A binder for this site on an archaeal DUF5678 domain-containing protein faces a mixed surface. Helices and a neighbouring strand present hydrophobic side chains, which favour burial, close to charged ones, which need water or a polar partner. The problem is to cover the first kind without stranding the second.

The binder is a nanobody whose three variable loops are CDR1, CDR2 and CDR3. Residues are numbered sequentially along each chain, not by an antibody scheme. All structures and binding outcomes here are computed, not measured.

Target sequence: MSETKGMLSQYLETERKFEGKWFALKGGELIALADTNGELWGKLRELDARDVLIGYAPTKAEREADCLYVIFR

Starting binder: QVKLEESGGGLVQAGGSLRLSCAASERIKGVRLLAWFRQAPGAEREFVAVIFIRGNGTYYADSVKGRFTISRDNAKVTVYLQMNNLKREDTAVYFCAVVTSRGKSSDDDYADYWGQGTQVTVSS

Predicted complex (target, then binder):
Amino acid sequence: MSETKGMLSQYLETERKFEGKWFALKGGELIALADTNGELWGKLRELDARDVLIGYAPTKAEREADCLYVIFR
Amino acid sequence: QVKLEESGGGLVQAGGSLRLSCAASERIKGVRLLAWFRQAPGAEREFVAVIFIRGNGTYYADSVKGRFTISRDNAKVTVYLQMNNLKREDTAVYFCAVVTSRGKSSDDDYADYWGQGTQVTVSS
């Protein structure tokens, strides 16, 4: 669980730190930030980056709206 | 109280497929990610796959890449783990877990909510 837990923790930390930004992690390190998805992909192409985890850091309002809804069984 | 419930486990022959589902008993606010973990007898619980609520949104353990797919129903808040080309080493109890904006507290409590698990058994 150690390295993968580290990656998930880094993702969540990046999410909290860069509200409203798109980001890319490689090997648990932040390698790119951008204001839009398209801008991020442009940066990744310039870096020739592969095997990256791409995320979006929600704003506080977006985090409060995000839900896992009930599906009755 | 909020409960997570896994389903879709069972006995399957090597090379076969199963699809696991995870559902919540009530709405969970502030969800950041949902993950699948598994635990074989006598082993530590290990990460399998994660879906992040926003962004490009999935990541897999090396041992399952290319065989397992985590997904989310667009119209429903159910998360699935599609498991293809199953191997004997995939035999385990599979747990879903949810991390919320509250974050985690410890290594043993990685997530805010855990399911009770569903058994997957792969025979040769």

Initially, the binder's CDR1 lies along target residues 66 to 69, while its F47, V50 and F52 gather around target L8. Each trial edits the running best, beginning with this design.

## Trial 1: CDR2 and CDR3

Predicted affinity class for I53K, N56G and Y110F: compromised. Before editing, binder I53 rests against target D66, N56 against target I54, and Y110 against target K5 and L8. The edits add a charge, remove a side chain and delete a hydroxyl. The variant cannot be placed reliably, so their effects cannot be separated.

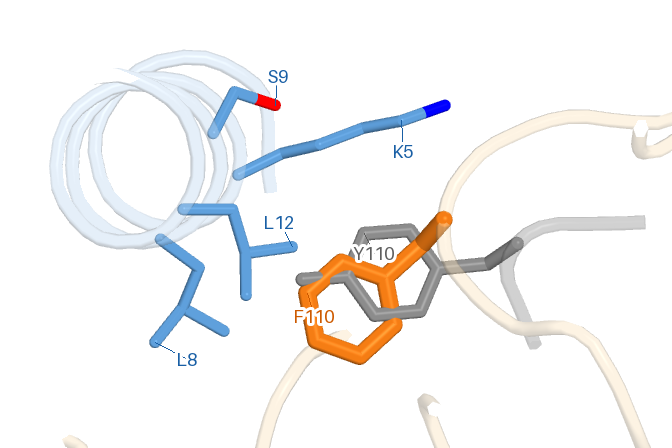
Y110F near target K5, L8, S9 and L12, with the old side chain gray, the new one orange and target residues blue. Each close-up shows one of several predicted models, with close polar atoms joined by dashes; a bond that most other predictions lack is treated as absent in the text.

## Trial 2: Positions 29 and 53

K29S and I53K have a predicted consequence for complex formation: a loss. Binder K29, in CDR1, only grazes target D66 and C67. Lysine at 53 might be expected to pair with that aspartate, but again no dependable arrangement emerges. I53K is common to both losses, which makes it suspect without isolating it.

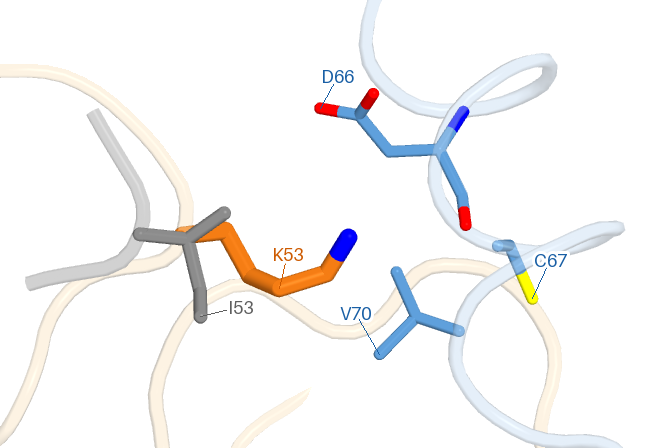
I53K near target D66, C67 and V70.

## Trial 3: Positions 34 and 101

In this model, L34V and S101E appear to leave the binder far better at binding the target. In CDR3, serine 101 scarcely reaches target R63, whereas the longer, negative glutamate forms salt bridges with target R16 and R63. In CDR1, the shorter valine largely withdraws from target L68. Binder R32 trades its salt bridge with target D66 for a hydrogen bond to the backbone of target L12. Charge pairing is the likelier source of the gain, and both edits enter the running best.

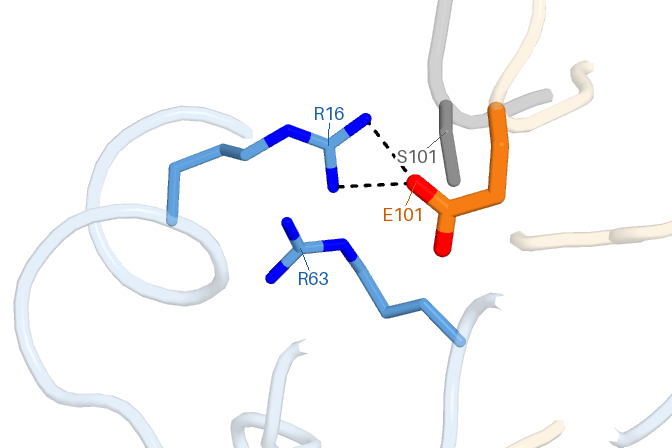
S101E with target R16 and R63.

## Trial 4: Positions 27 and 50

Due to R27F and V50F, the predicted interaction is severely undermined. Binder R27 had lain against target Y69, and V50 against target L8. A rigid ring may crowd the space valine fills, or removing arginine may matter, but the modelled complex is too uncertain to say.

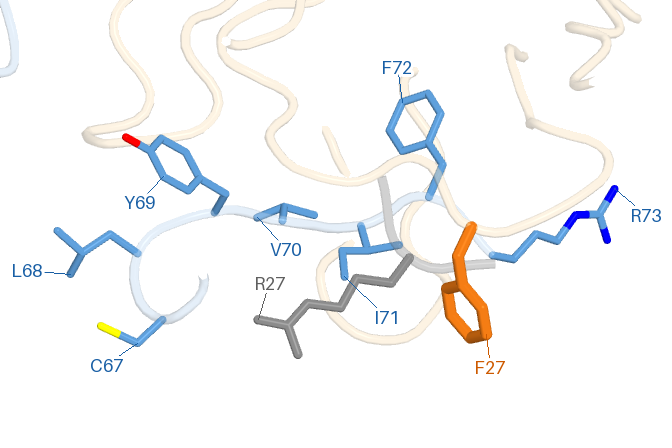
R27F beside target residues C67 through R73.

## Trial 5: Positions 32 and 59

In comparison to the running best, the binder carrying R32D and Y59R shows a large loss of predicted affinity. Binder R32 had bridged to target E15 and lain across target L12, while Y59 covered target T4 and M7. No reliable complex remains. Aspartate plausibly repels E15, and arginine may be a poor cover for methionine.

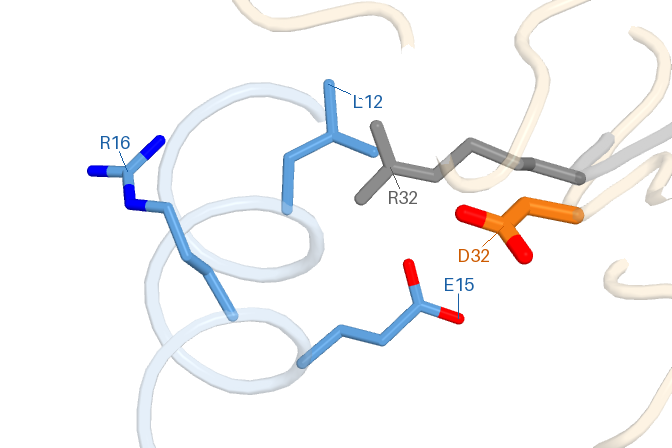
R32D near target L12, E15 and R16.

## Trial 6: Positions 54 and 55

Here R54Y and G55S are examined. Predicted binding is enhanced by them. The CDR2 tyrosine gives up arginine's salt bridge with target D66, keeps contact with target P58 and also leans on target E15. Where binder glycine made only glancing contacts, serine hydrogen-bonds to target Y11 and fits against target G55. A ring and a small hydroxyl seem to suit this partly polar patch, and both edits are carried forward.

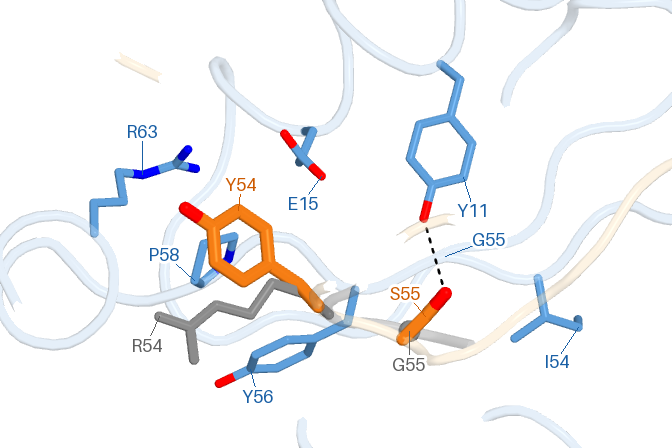
R54Y and G55S among target Y11, E15, G55, Y56 and P58.

## Trial 7: All three loops

Predicted affinity class for E26Q, G57S and G103N: improved. Binder S57 adds a hydrogen bond to the backbone of target I54, where glycine had no lasting contact. Binder Q26 stays peripheral, and N103 keeps glycine's backbone hydrogen bond to target R16. Binder D108 also gains a hydrogen bond to target S9. The new bonds may explain the gain, though no edit is isolated. All three join the running best.

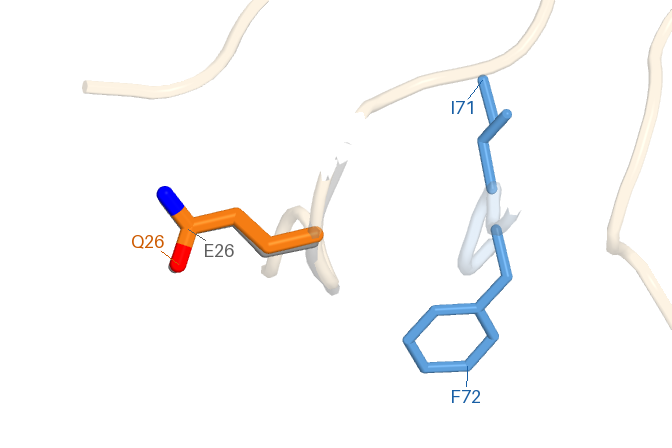
E26Q near target I71 and F72.

## Trial 8: Positions 52, 55 and 100

For F52W, S55G and T100Y, the predicted consequence for complex formation is a large loss. Binder F52 sits among target M7, L8, Y11 and L53; the bulkier tryptophan loses M7. Glycine at 55 gives up the bond to target Y11, and binder Y100 finds no stable partner. The damage probably lies in CDR2.

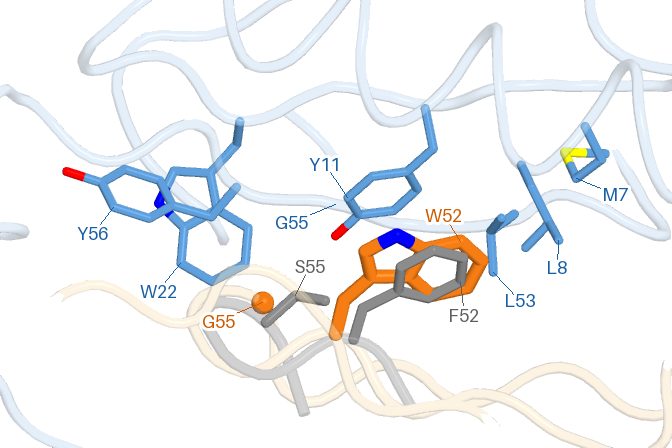
F52W and S55G near target M7, L8, Y11, L53 and G55.

## Trial 9: Positions 106 and 107

In this model, S106K and D107G appear to leave the binder about as good at binding the target. Binder residue 106 bonds to target S9 through its backbone, which lysine does as well as serine. Position 107 makes only faint contact before and after. Neither side chain seems important, and the running best stands.

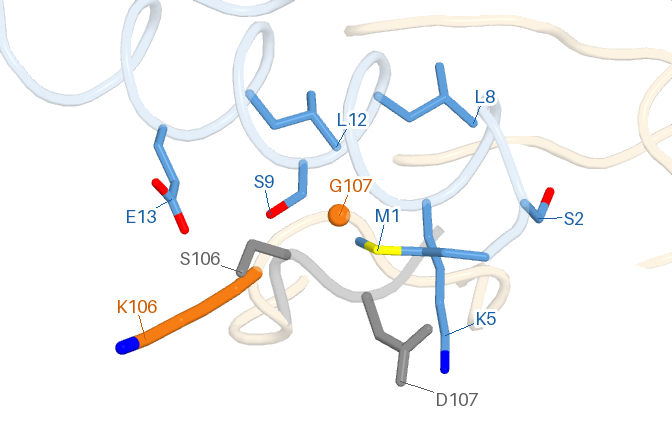
S106K and D107G near target K5, S9 and E13.

## Trial 10: Positions 52, 59 and 108

Due to F52M, Y59M and D108F, the predicted interaction is undermined. Binder M52 keeps target Y11 and L53 but lets go of M7 and L8, while M59 exchanges target L53 for L8. Binder F108 touches target L8 at the cost of aspartate's hydrogen bonds with target S9. The new hydrophobic contacts apparently do not repay these losses.

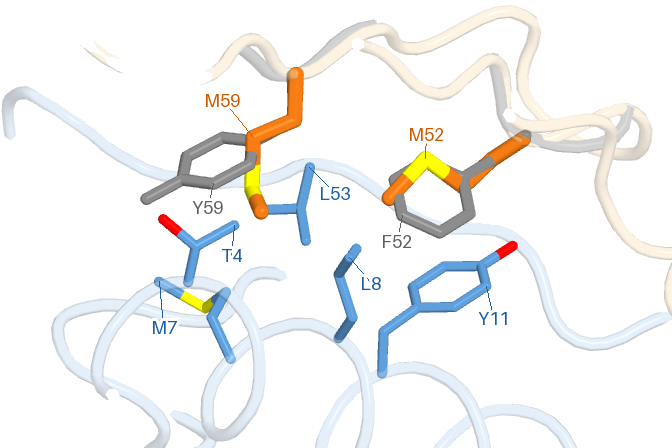
F52M and Y59M near target M7, L8, Y11 and L53.

## Trial 11: Positions 54 and 108

Compared with the running best, the binder carrying Y54G and D108F shows a loss of predicted affinity. Binder Y54 had spanned target E15, P58 and R63, a surface that glycine cannot cover. Phenylalanine at 108 again replaces the bonds to target S9 with contact to target L8. Either loss could account for the result.

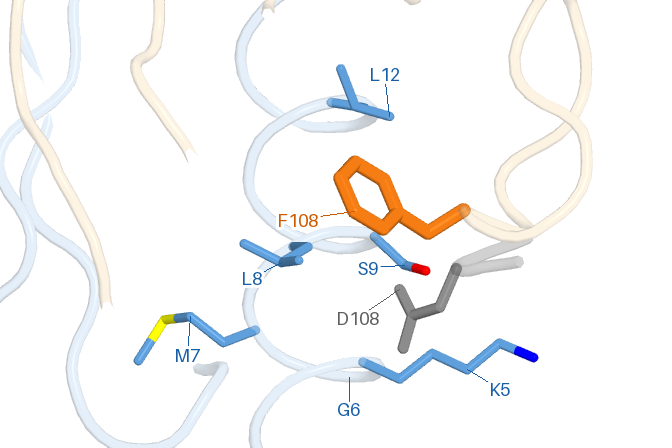
D108F near target K5, L8, S9 and L12.

## Trial 12: Positions 54 and 58

Here Y54L and T58M are examined. Predicted binding is diminished by them. Binder L54 reaches target Y56 and P58 but not E15 or R63, and binder R32 loses its hold on target L12. Binder position 58 merely brushes target L53 either way. This suggests that 54 needs tyrosine's reach as well as hydrophobicity.

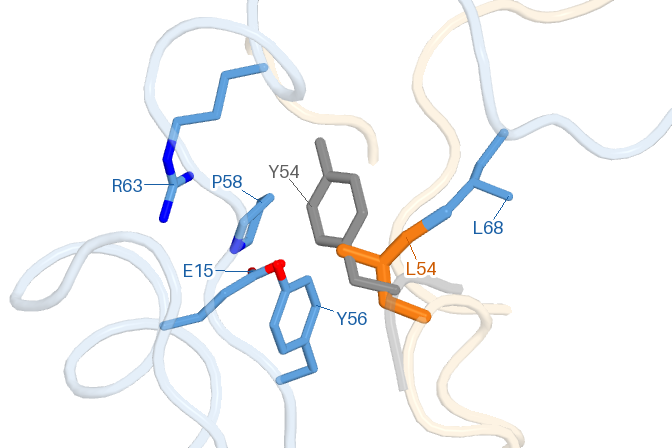
Y54L among target E15, Y56, P58 and R63.

## Trial 13: Positions 33 and 55

Predicted affinity class for L33F and S55T: severely compromised. Binder F33, in CDR1, adds target L8 to leucine's contact with target L12. Threonine at 55 retains a hydroxyl yet loses the bond to target Y11, and binder R32 and Y54 also shed contacts. Added bulk at either position may shift the loops out of register.

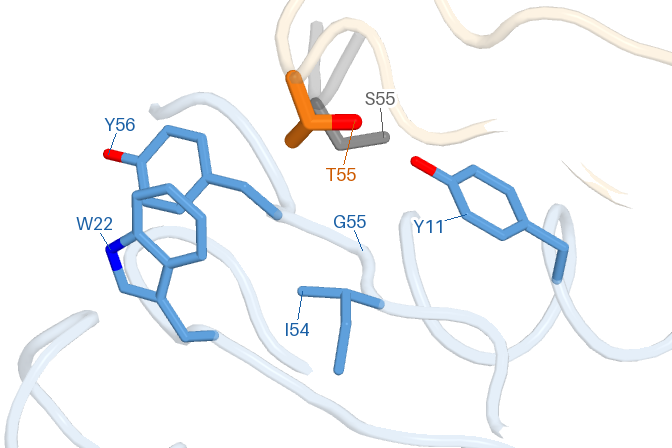
S55T near target Y11, G55 and Y56.

## Trial 14: Positions 50 and 55

V50T and S55Y bring a predicted loss in complex formation. Binder T50 still meets target L8, but brings a polar group to a nonpolar partner. Binder Y55 reaches target W22 and I54 and hydrogen-bonds to target N37 instead of Y11. A wider set of contacts need not make a better fit.

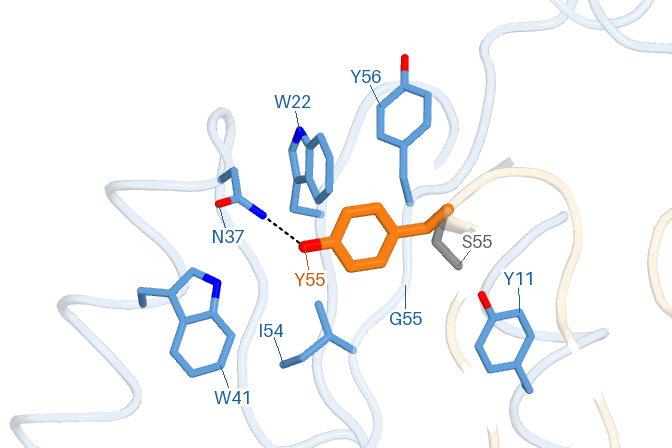
S55Y near target Y11, W22, N37 and I54.

## Trial 15: Positions 55, 100 and 101

In this model, S55N, T100K and E101W appear to leave the binder far worse at binding the target. Binder N55 lacks the bond to target Y11, and K100 has no steady partner. Binder W101 lies against target E15, P58 and R63 but forfeits the salt bridge to R63 and the backbone bond to target R16. The lost polar links are the probable cause.

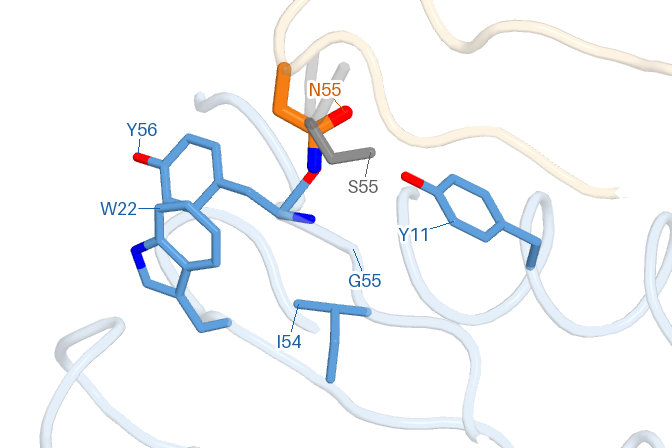
S55N near target Y11, G55 and Y56.

## Trial 16: Positions 50 and 103

With V50I and N103Q, the predicted interaction is essentially undisturbed. Isoleucine preserves binder V50's nonpolar contact with target L8. Glutamine at 103 loses the backbone bond to target R16, which therefore seems dispensable. Neither edit is carried forward.

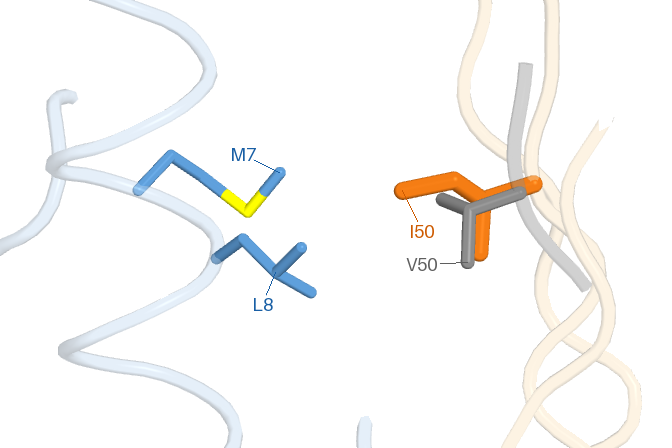
V50I beside target M7 and L8.

## Trial 17: Positions 28 and 101

Relative to the running best, the binder carrying I28M and E101D shows a loss of predicted affinity. Binder residue 28 is marginal before and after, and the shorter D101 keeps its links to target R16 and R63. These contacts do not explain the result, although farther away binder D108 loses a hydrogen bond to target S9.

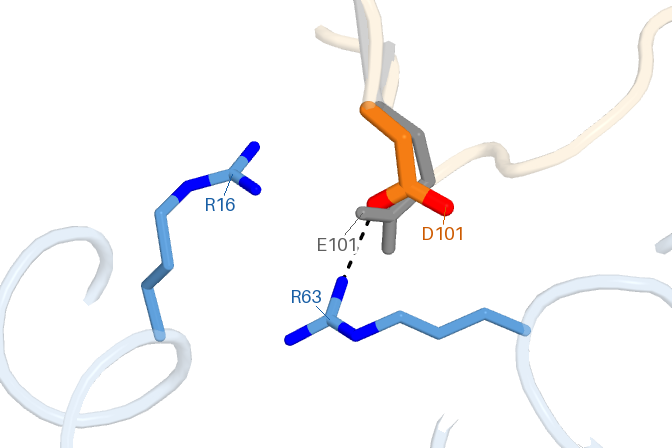
E101D with target R16 and R63.

## Trial 18: Positions 55 and 107

Here S55D and D107Y are examined. Predicted binding is greatly diminished by them, and no trustworthy complex forms. Binder position 107 hardly touches the target and accepted glycine earlier. Suspicion thus falls more on 55, where aspartate would put a charge against target Y11, G55 and Y56.

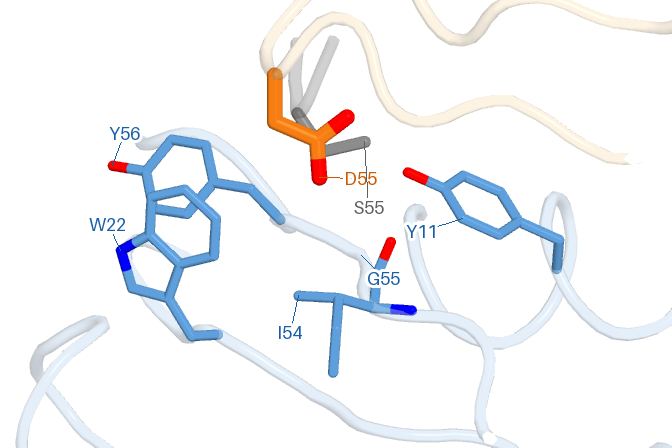
S55D laid onto the earlier design's pose, near target Y11, G55 and Y56.

## Trial 19: Positions 57 and 108

Predicted affinity class for S57L and D108N: compromised. Leucine touches target I54 but lacks the hydroxyl that lets binder S57 bond to its backbone. Asparagine, although close to aspartate in shape, loses binder D108's bonds with target S9. Both changes remove polar anchors, which plausibly explains the decline.

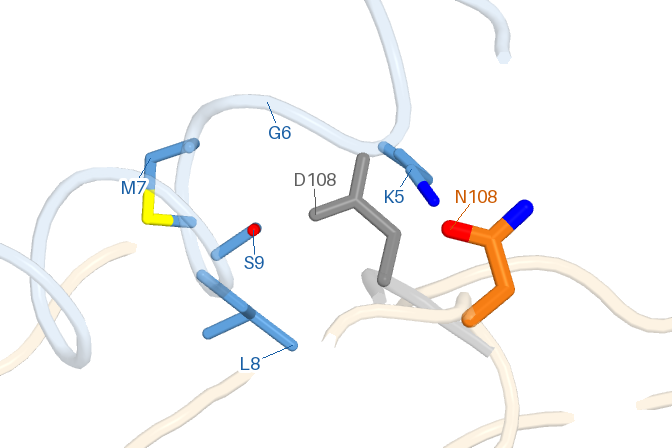
D108N near target K5, L8 and S9.

## The resulting design

The overall best is the design from trial 7, carrying E26Q, L34V, R54Y, G55S, G57S, S101E and G103N. It is predicted to bind far better than the start, through a confidently modelled interface.

Final binder: QVKLEESGGGLVQAGGSLRLSCAASQRIKGVRLVAWFRQAPGAEREFVAVIFIYSNSTYYADSVKGRFTISRDNAKVTVYLQMNNLKREDTAVYFCAVVTERNKSSDDDYADYWGQGTQVTVSS

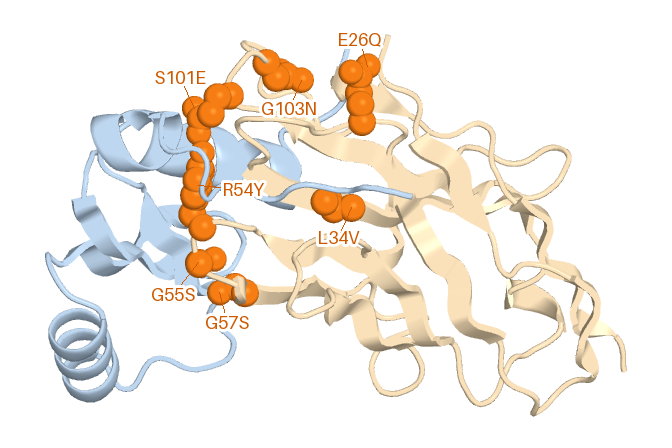
The whole final complex, with the target pale blue, the binder pale orange and side chains that differ from the start as orange spheres.

## What this target wants

Because edits were made in groups, these preferences are inferences. The predictions favour a hydrophobic centre: binder F52 among target M7, L8, Y11 and L53, supported by F47, Y59 and valine or isoleucine at 50, with binder L33 and V99 against target L12.

Around that centre they favour well-placed polar groups. Binder R32 pairs with target E15, binder E101 engages target R16 and R63, and binder Y54 spans target E15, P58 and R63. Serines at binder 55 and 57 bond to target Y11 and the I54 backbone, while binder D108 holds target S9.

The predictions argue against replacing binder S55, since every variant that does so fares worse. They also disfavour reversing the charge at binder 32, adding bulky rings at 33, 50 or 52, and trading the polar anchors at 57, 101 and 108 for hydrophobic contact. Binder positions 103, 106 and 107 appear to allow more freedom.